User: The target is a GIY-YIG domain-containing protein from Listeriaceae: MASEKETRKEMINAYKQMKHRAGVYRFINKETGTYVMAASMDLKGIQNKYEFAKKMNMPGALPRLIEDEVAKYGMDAIVLEELELVDMKDEMNNQDIKEELDVLLELWHEKLSD
The starting binder is a nanobody: QVQLQESGGGLVQAGGSLRLSCAASGSLFTIISMGWYRQAPGKQRELVAAIFIGGRTKYANSVKGRFTISRDNAANTVYLQMNSLKPEDTAVYYCNVVLKDDSPNYYSYWGQGTQVTVSS
Where do they meet?

Reply: The site spans a target strand, G33 to A38, and helical residues including L65, L105, H109 and S113. The binder's CDR3 pairs with the strand through the backbones of Y106 and S108, while its CDR1 and CDR2 meet the stretch from target H109 to D114. Binder framework residues Y37, R45 and W110 add hydrogen bonds. Numbering runs sequentially along each chain, without an antibody scheme. All structures and binding effects here are computed predictions, not measurements.

User: The starting design is the baseline for the first trial. Does K58E/S108I render the binder less effective at binding the target?

Reply: Yes, it is predicted to be far less effective. In the baseline, binder K58 forms a salt bridge with target D114, and binder S108 lies against target Y35. The variant has no reliable pose, so charge repulsion at 58 and crowding at 108 are only possible explanations.

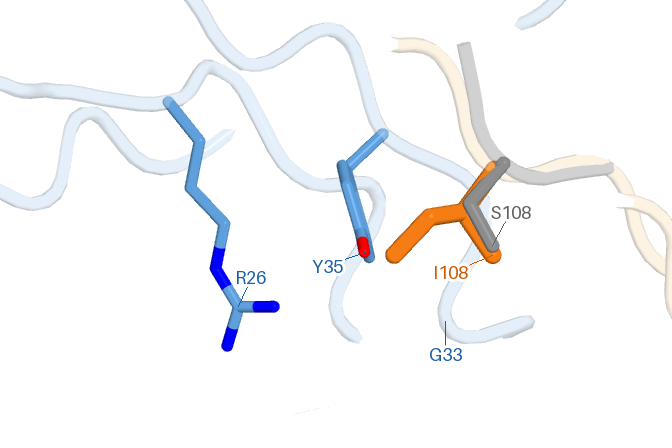
S108I is laid onto the earlier pose near target R26, G33 and Y35, with the old side chain gray, the new one orange and target residues blue. Each close-up shows one of several predicted models, with close polar atoms joined by dashes; the text goes by what most predictions agree on, which may be fewer bonds.

User: What is the expected affinity change for T57I/D102P/P104K?

Reply: An increase is predicted, and this becomes the baseline. Binder P104 rests on target L105, whereas K104 reaches target D102 and forms a salt bridge. Binder positions 57 and 102 make no lasting contact before or after, though proline may stiffen CDR3. Binder F52 also gains target H109. The charge pairing plausibly helps, but no mutation is isolated.

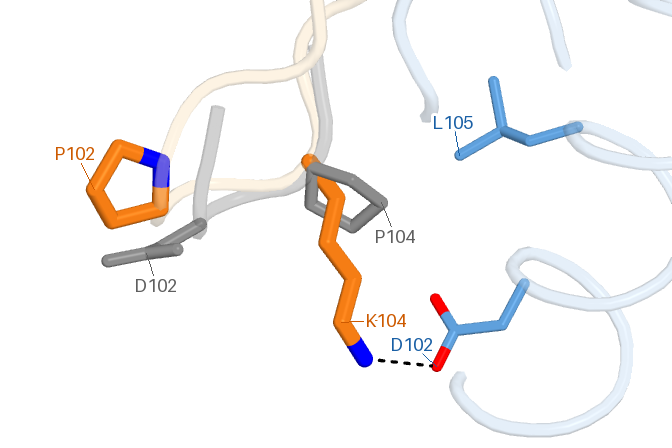
Binder mutations P104K and D102P are shown with target D102 and L105.

User: Could R56G/K58Y/Y106H give the binder a tighter hold?

Reply: No, a far looser hold is predicted. Baseline R56 and K58 pair with target E110 and D114, and binder Y106 nestles against target M37, L105 and H109. The mutations remove those positive charges and shrink the ring, but the variant cannot be placed with confidence.

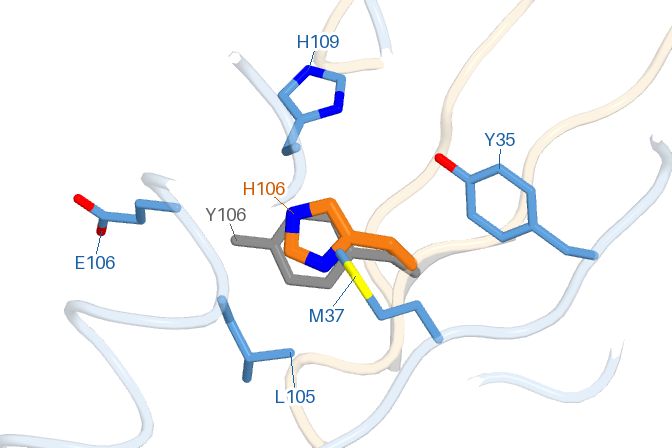
Y106H is laid onto the earlier pose beside target M37, L105 and H109.

User: Is K100D/Y106W/S108Y deleterious to binding?

Reply: Yes, severely so in the prediction. Binder K100 only grazes target E106, which an aspartate might repel. Larger rings at binder 106 and 108 could disturb the pairing with target M37 and Y35, although no dependable pose emerges to confirm this.

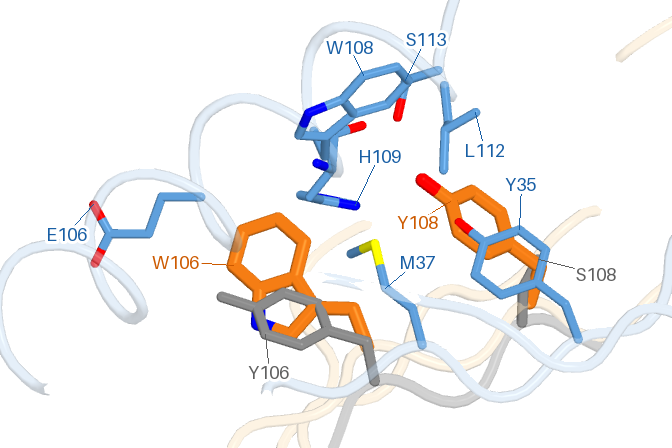
Y106W and S108Y are overlaid on the earlier pose near target Y35, M37 and H109.

User: Does I32M/N105D/Y106G make the binder less effective?

Reply: Yes, modelled binding is much weaker. Binder G106 keeps the backbone bond to target M37 but loses the tyrosine's packing, and the pose shifts. Binder M32 only brushes target H109, while binder D105 settles closer to target A38. The missing ring is a likely contributor.

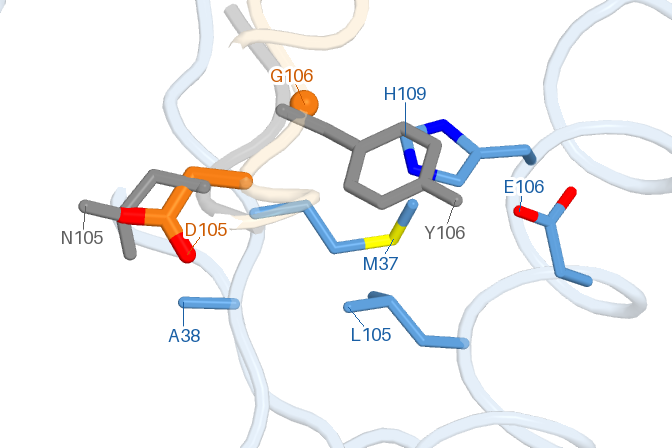
Y106G and N105D appear with target M37, A38, L105 and H109.

User: How is affinity expected to change with I32D/S108A/Y109T?

Reply: It is expected to fall. Binder D32 adds a hydrogen bond to target H109, and binder A108 preserves the strand pairing. However, binder T109 scarcely reaches target L65, which the tyrosine covers, and binder R56 loses its salt bridge. New polar contacts apparently fail to repay those losses.

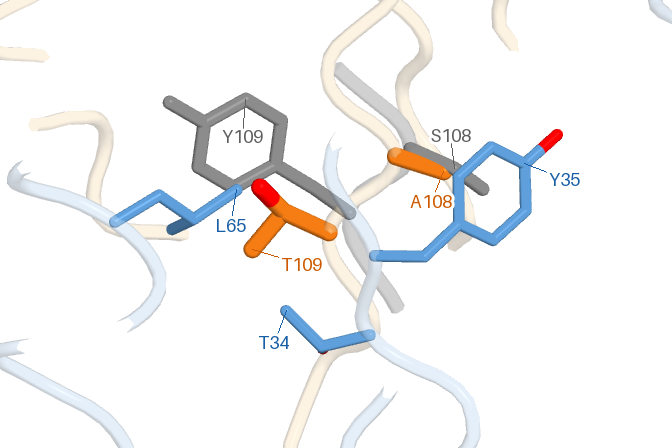
S108A and Y109T appear with target T34, Y35 and L65.

User: Could I32E/S33G tighten the hold on the target?

Reply: No, the computed hold is looser. Binder E32 still lies against target H109, but G33 gives up serine's faint touch there. Binder Y37, F52 and R56 also lose contacts along that helix. A charge at 32 or extra flexibility at 33 may unsettle this face.

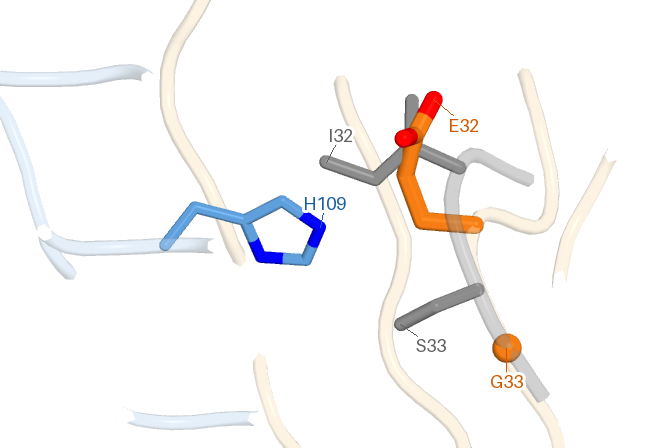
I32E and S33G are shown beside target H109.

User: Is Y106Q/Y107K harmful to binding?

Reply: Yes, it is predicted to be very harmful. Binder Q106 retains target M37 and H109, but trades packing on target L105 for a hydrogen bond to its backbone. Binder K107 keeps target L65 and loses V36. Flexible polar side chains probably cover these hydrophobic residues less well than rings do.

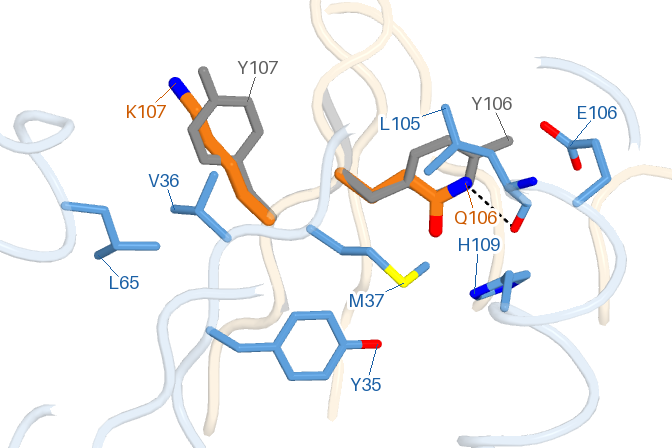
Y106Q and Y107K appear with target V36, M37, L65, L105 and H109.

User: Does R56T/K100S/Y106S render the binder less effective?

Reply: Yes, far less effective by prediction. Binder T56 loses the salt bridge to target E110, and binder S100 the glancing contact with target E106. Binder S106 retains only its backbone bond to target M37. As with glycine, strand pairing without the ring seems insufficient.

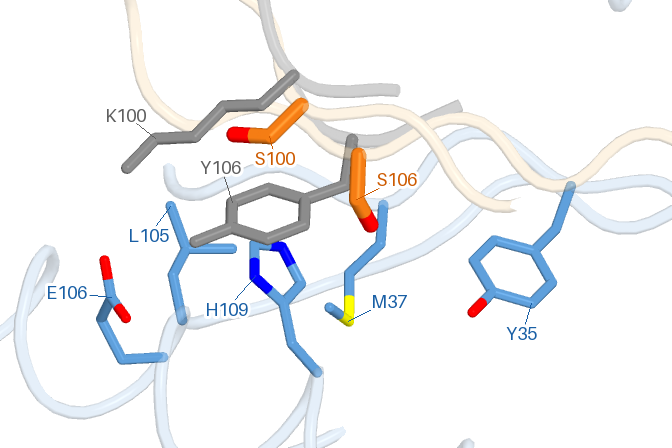
Y106S and K100S appear with target M37, L105, E106 and H109.

User: What affinity change is expected for R56N/Y106F?

Reply: A decrease is expected. Binder F106 preserves the tyrosine's contacts and also touches target E106. Binder N56 no longer reaches target E110, and binder F52 and V98 lose packing on the helix. With the ring preserved, the lost salt bridge is a reasonable suspect, though the missing hydroxyl may matter too.

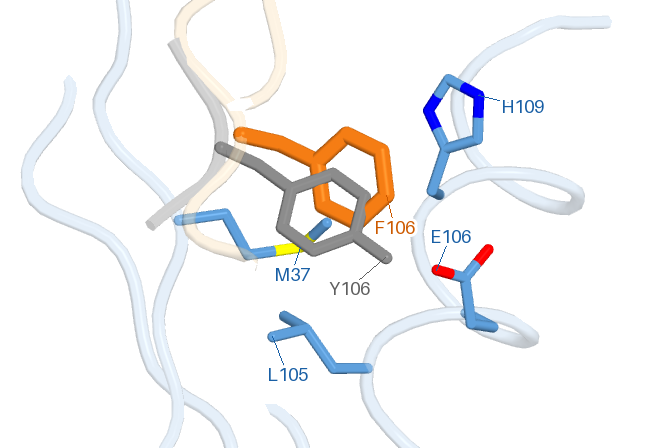
Y106F is shown among target M37, L105, E106 and H109.

User: Could S103F/K104G/S108N give a tighter hold?

Reply: No, the modelled hold is much looser. Binder G104 forfeits the salt bridge to target D102, and binder F52 loses target H109 and S113. Binder 103 stays out of contact, while N108 keeps serine's contacts with target Y35. These changes do not reveal which mutation costs most.

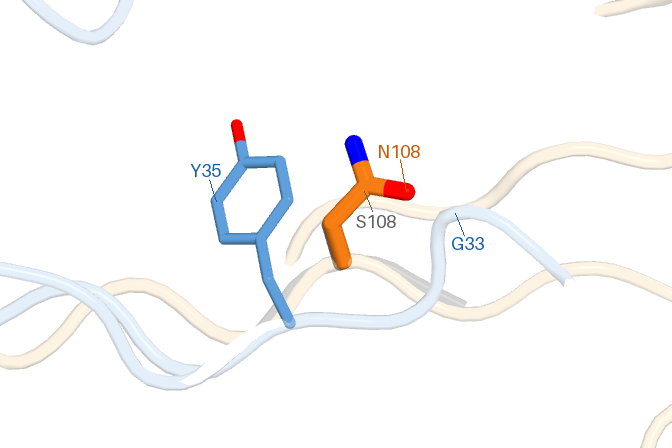
S108N is shown beside target G33 and Y35.

User: Is I32R/I53R/K104G deleterious?

Reply: No, it is predicted to be about neutral, and the baseline stays. Binder G104 again loses target D102, but binder R32 forms a salt bridge with target E106 while still resting on H109. Binder 53 remains uninvolved. One charge pair may compensate for the other along this acidic helix.

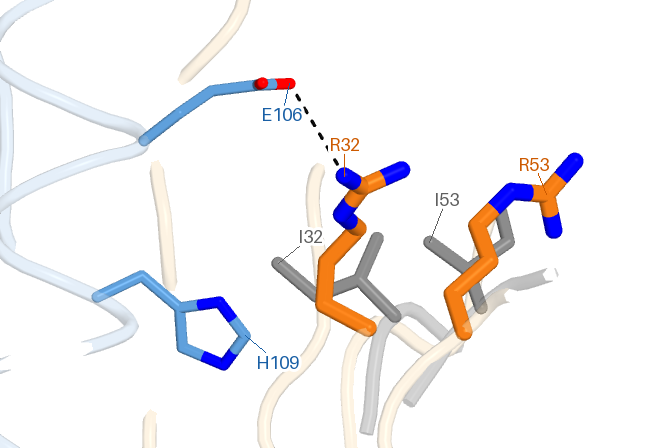
I32R and I53R appear with target E106 and H109.

User: Does I32R/Y106F/S108N leave the binder less effective?

Reply: Yes, predicted binding weakens. Binder R32 again pairs with target E106, and binder F106 and N108 keep their predecessors' contacts. Binder Q1 loses target D68 and binder F52 loses target H109, but the contacts do not clearly explain the decline.

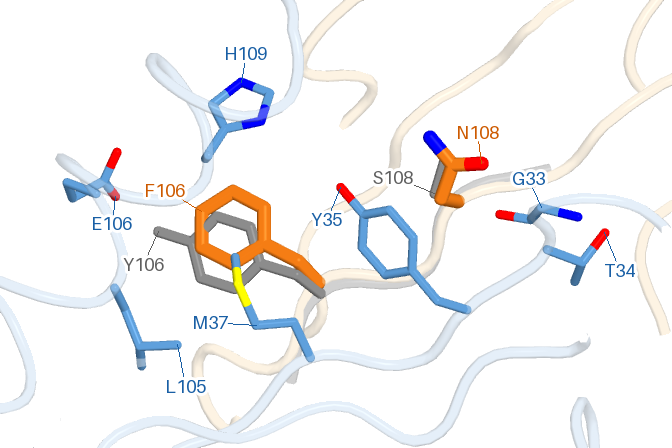
Y106F and S108N appear with target Y35, M37, L105 and H109.

User: What is the expected affinity change for K58R/S108I?

Reply: A large predicted decrease. Binder R58 keeps the positive charge yet loses target D114, so geometry may matter as well. Binder I108 still pairs with target Y35, but binder I32 and Y37 lose their helix contacts. A branched side chain at 108 might alter how the binder sits.

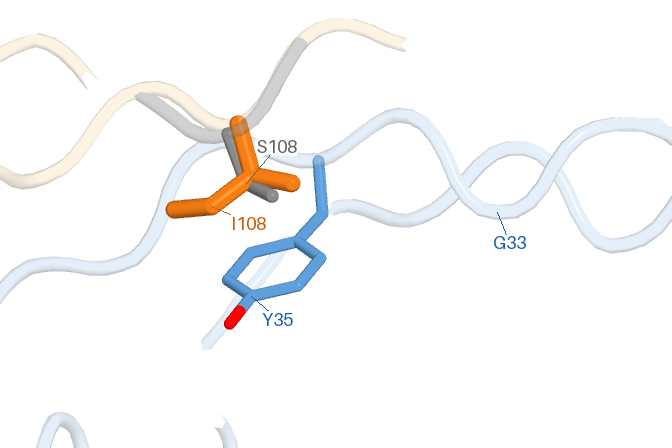
S108I is shown next to target G33 and Y35.

User: Could I32P/R56K strengthen the hold?

Reply: No, a looser hold is expected. Binder P32 loses isoleucine's contact with target H109, and binder K56 fails to keep the salt bridge to target E110. Proline may distort CDR1, and lysine may lack arginine's reach.

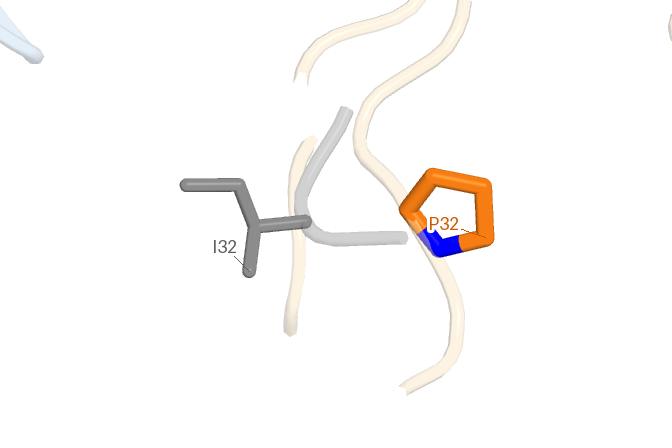
I32P is shown with the old binder laid onto the new pose and no target residue close enough to draw.

User: Is Y107F/Y109V deleterious to binding?

Reply: No, the computed effect is roughly neutral, so the baseline stands. Binder F107 still covers target V36 and L65, and binder V109 still meets L65, although some helix contacts lapse elsewhere. This patch seems to need hydrophobic surface more than either tyrosine's hydroxyl.

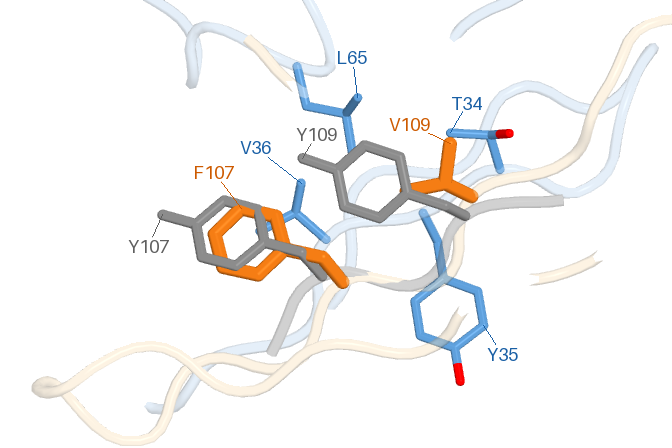
Y107F and Y109V appear with target T34, Y35, V36 and L65.

User: Does I32V/L99D render the binder less effective?

Reply: No, it is predicted to be more effective, and it becomes the baseline. Binder V32 rests on target H109 as isoleucine does, and binder 99 has no persistent target contact either way. Binder Q1 loses its bond to target D68. The contacts do not explain the gain; an effect on loop shape is possible.

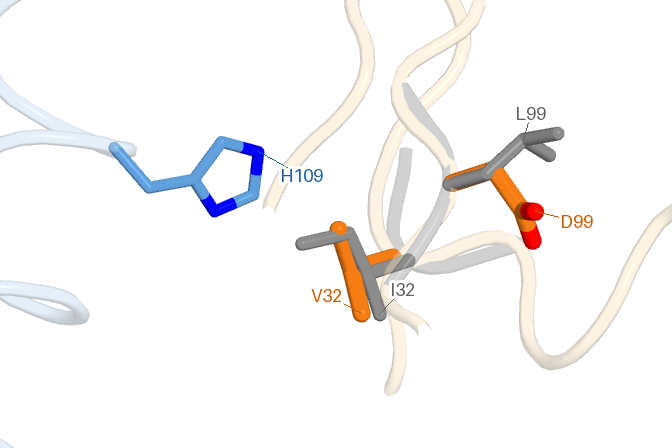
I32V and L99D are shown with target H109.

User: What change in affinity is expected for V98T/N105L/S108W?

Reply: A steep drop is predicted. Binder T98 keeps target H109, binder L105 gains packing on target V36, A38 and P63, and binder W108 extends to target L112 and S113. Binder R45 loses its bond to target T32. The added contact may come with strain, or with a cost for burying polar threonine.

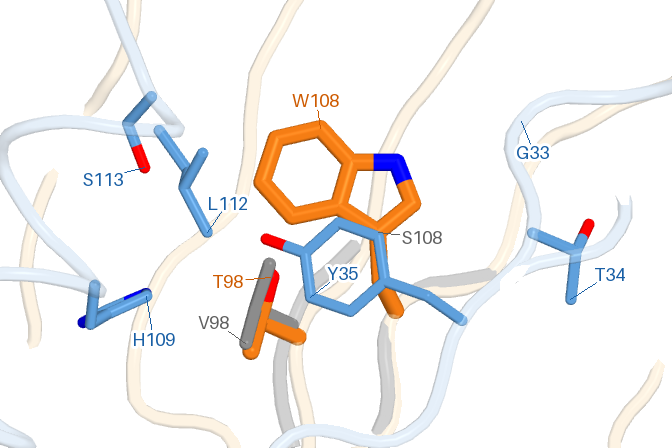
S108W and V98T appear with target Y35, H109, L112 and S113.

User: Could R56F/K58L/Y106F give the binder a tighter hold?

Reply: No, the predicted hold is far looser. Binder F56 and L58 abandon the salt bridges to target E110 and D114, along with lysine's bond to the E110 backbone. Binder F106 keeps the tyrosine's contacts, which suggests that the hydrophobic replacements in CDR2 suit this acidic patch poorly.

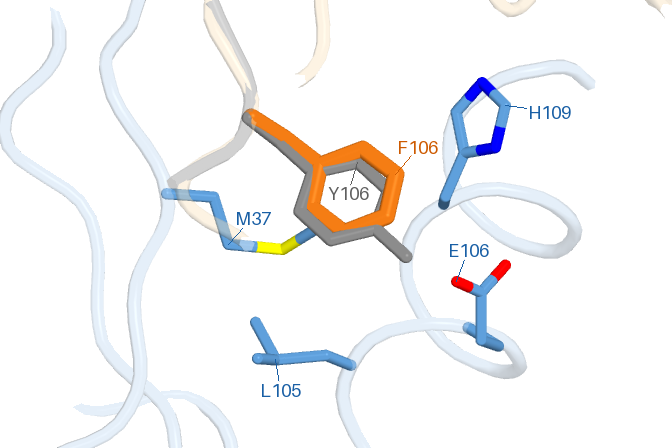
Y106F appears against target M37, L105, E106 and H109.

User: Which design comes out best overall?

Reply: The design carrying I32V/T57I/L99D/D102P/P104K is predicted to bind far better than the start, with a confidently modelled interface. Its sequence is: QVQLQESGGGLVQAGGSLRLSCAASGSLFTIVSMGWYRQAPGKQRELVAAIFIGGRIKYANSVKGRFTISRDNAANTVYLQMNSLKPEDTAVYYCNVVDKDPSKNYYSYWGQGTQVTVSS

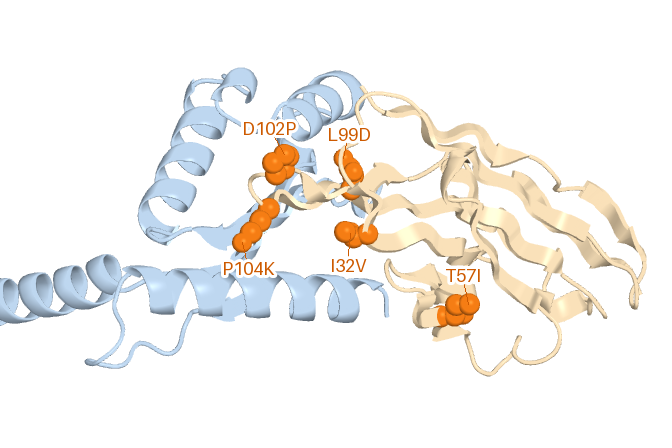
The whole final complex shows the target in pale blue and the binder in pale orange, with side chains that differ from the start as orange spheres.

User: What does this target want from a binder?

Reply: The predictions favor a CDR3 that pairs with the target strand and covers the hydrophobic surface beside it. On the binder, that means tyrosine at 106, an aromatic ring at 107, a small serine at 108 and a hydrophobic side chain at 109, supported by framework Y37, R45 and W110.

They also favor positive charges placed along the target's acidic stretch: binder K104 at target D102, binder R56 at target E110 and binder K58 at target D114. Around target H109, the best design packs binder V32, F52 and V98 and adds a hydrogen bond from binder S33.

Because the mutations come in groups, these individual preferences are inferences. The predictions argue against losing the ring at binder 106, enlarging 108, putting an acid or proline at 32, or replacing R56 or K58, even with another positive residue.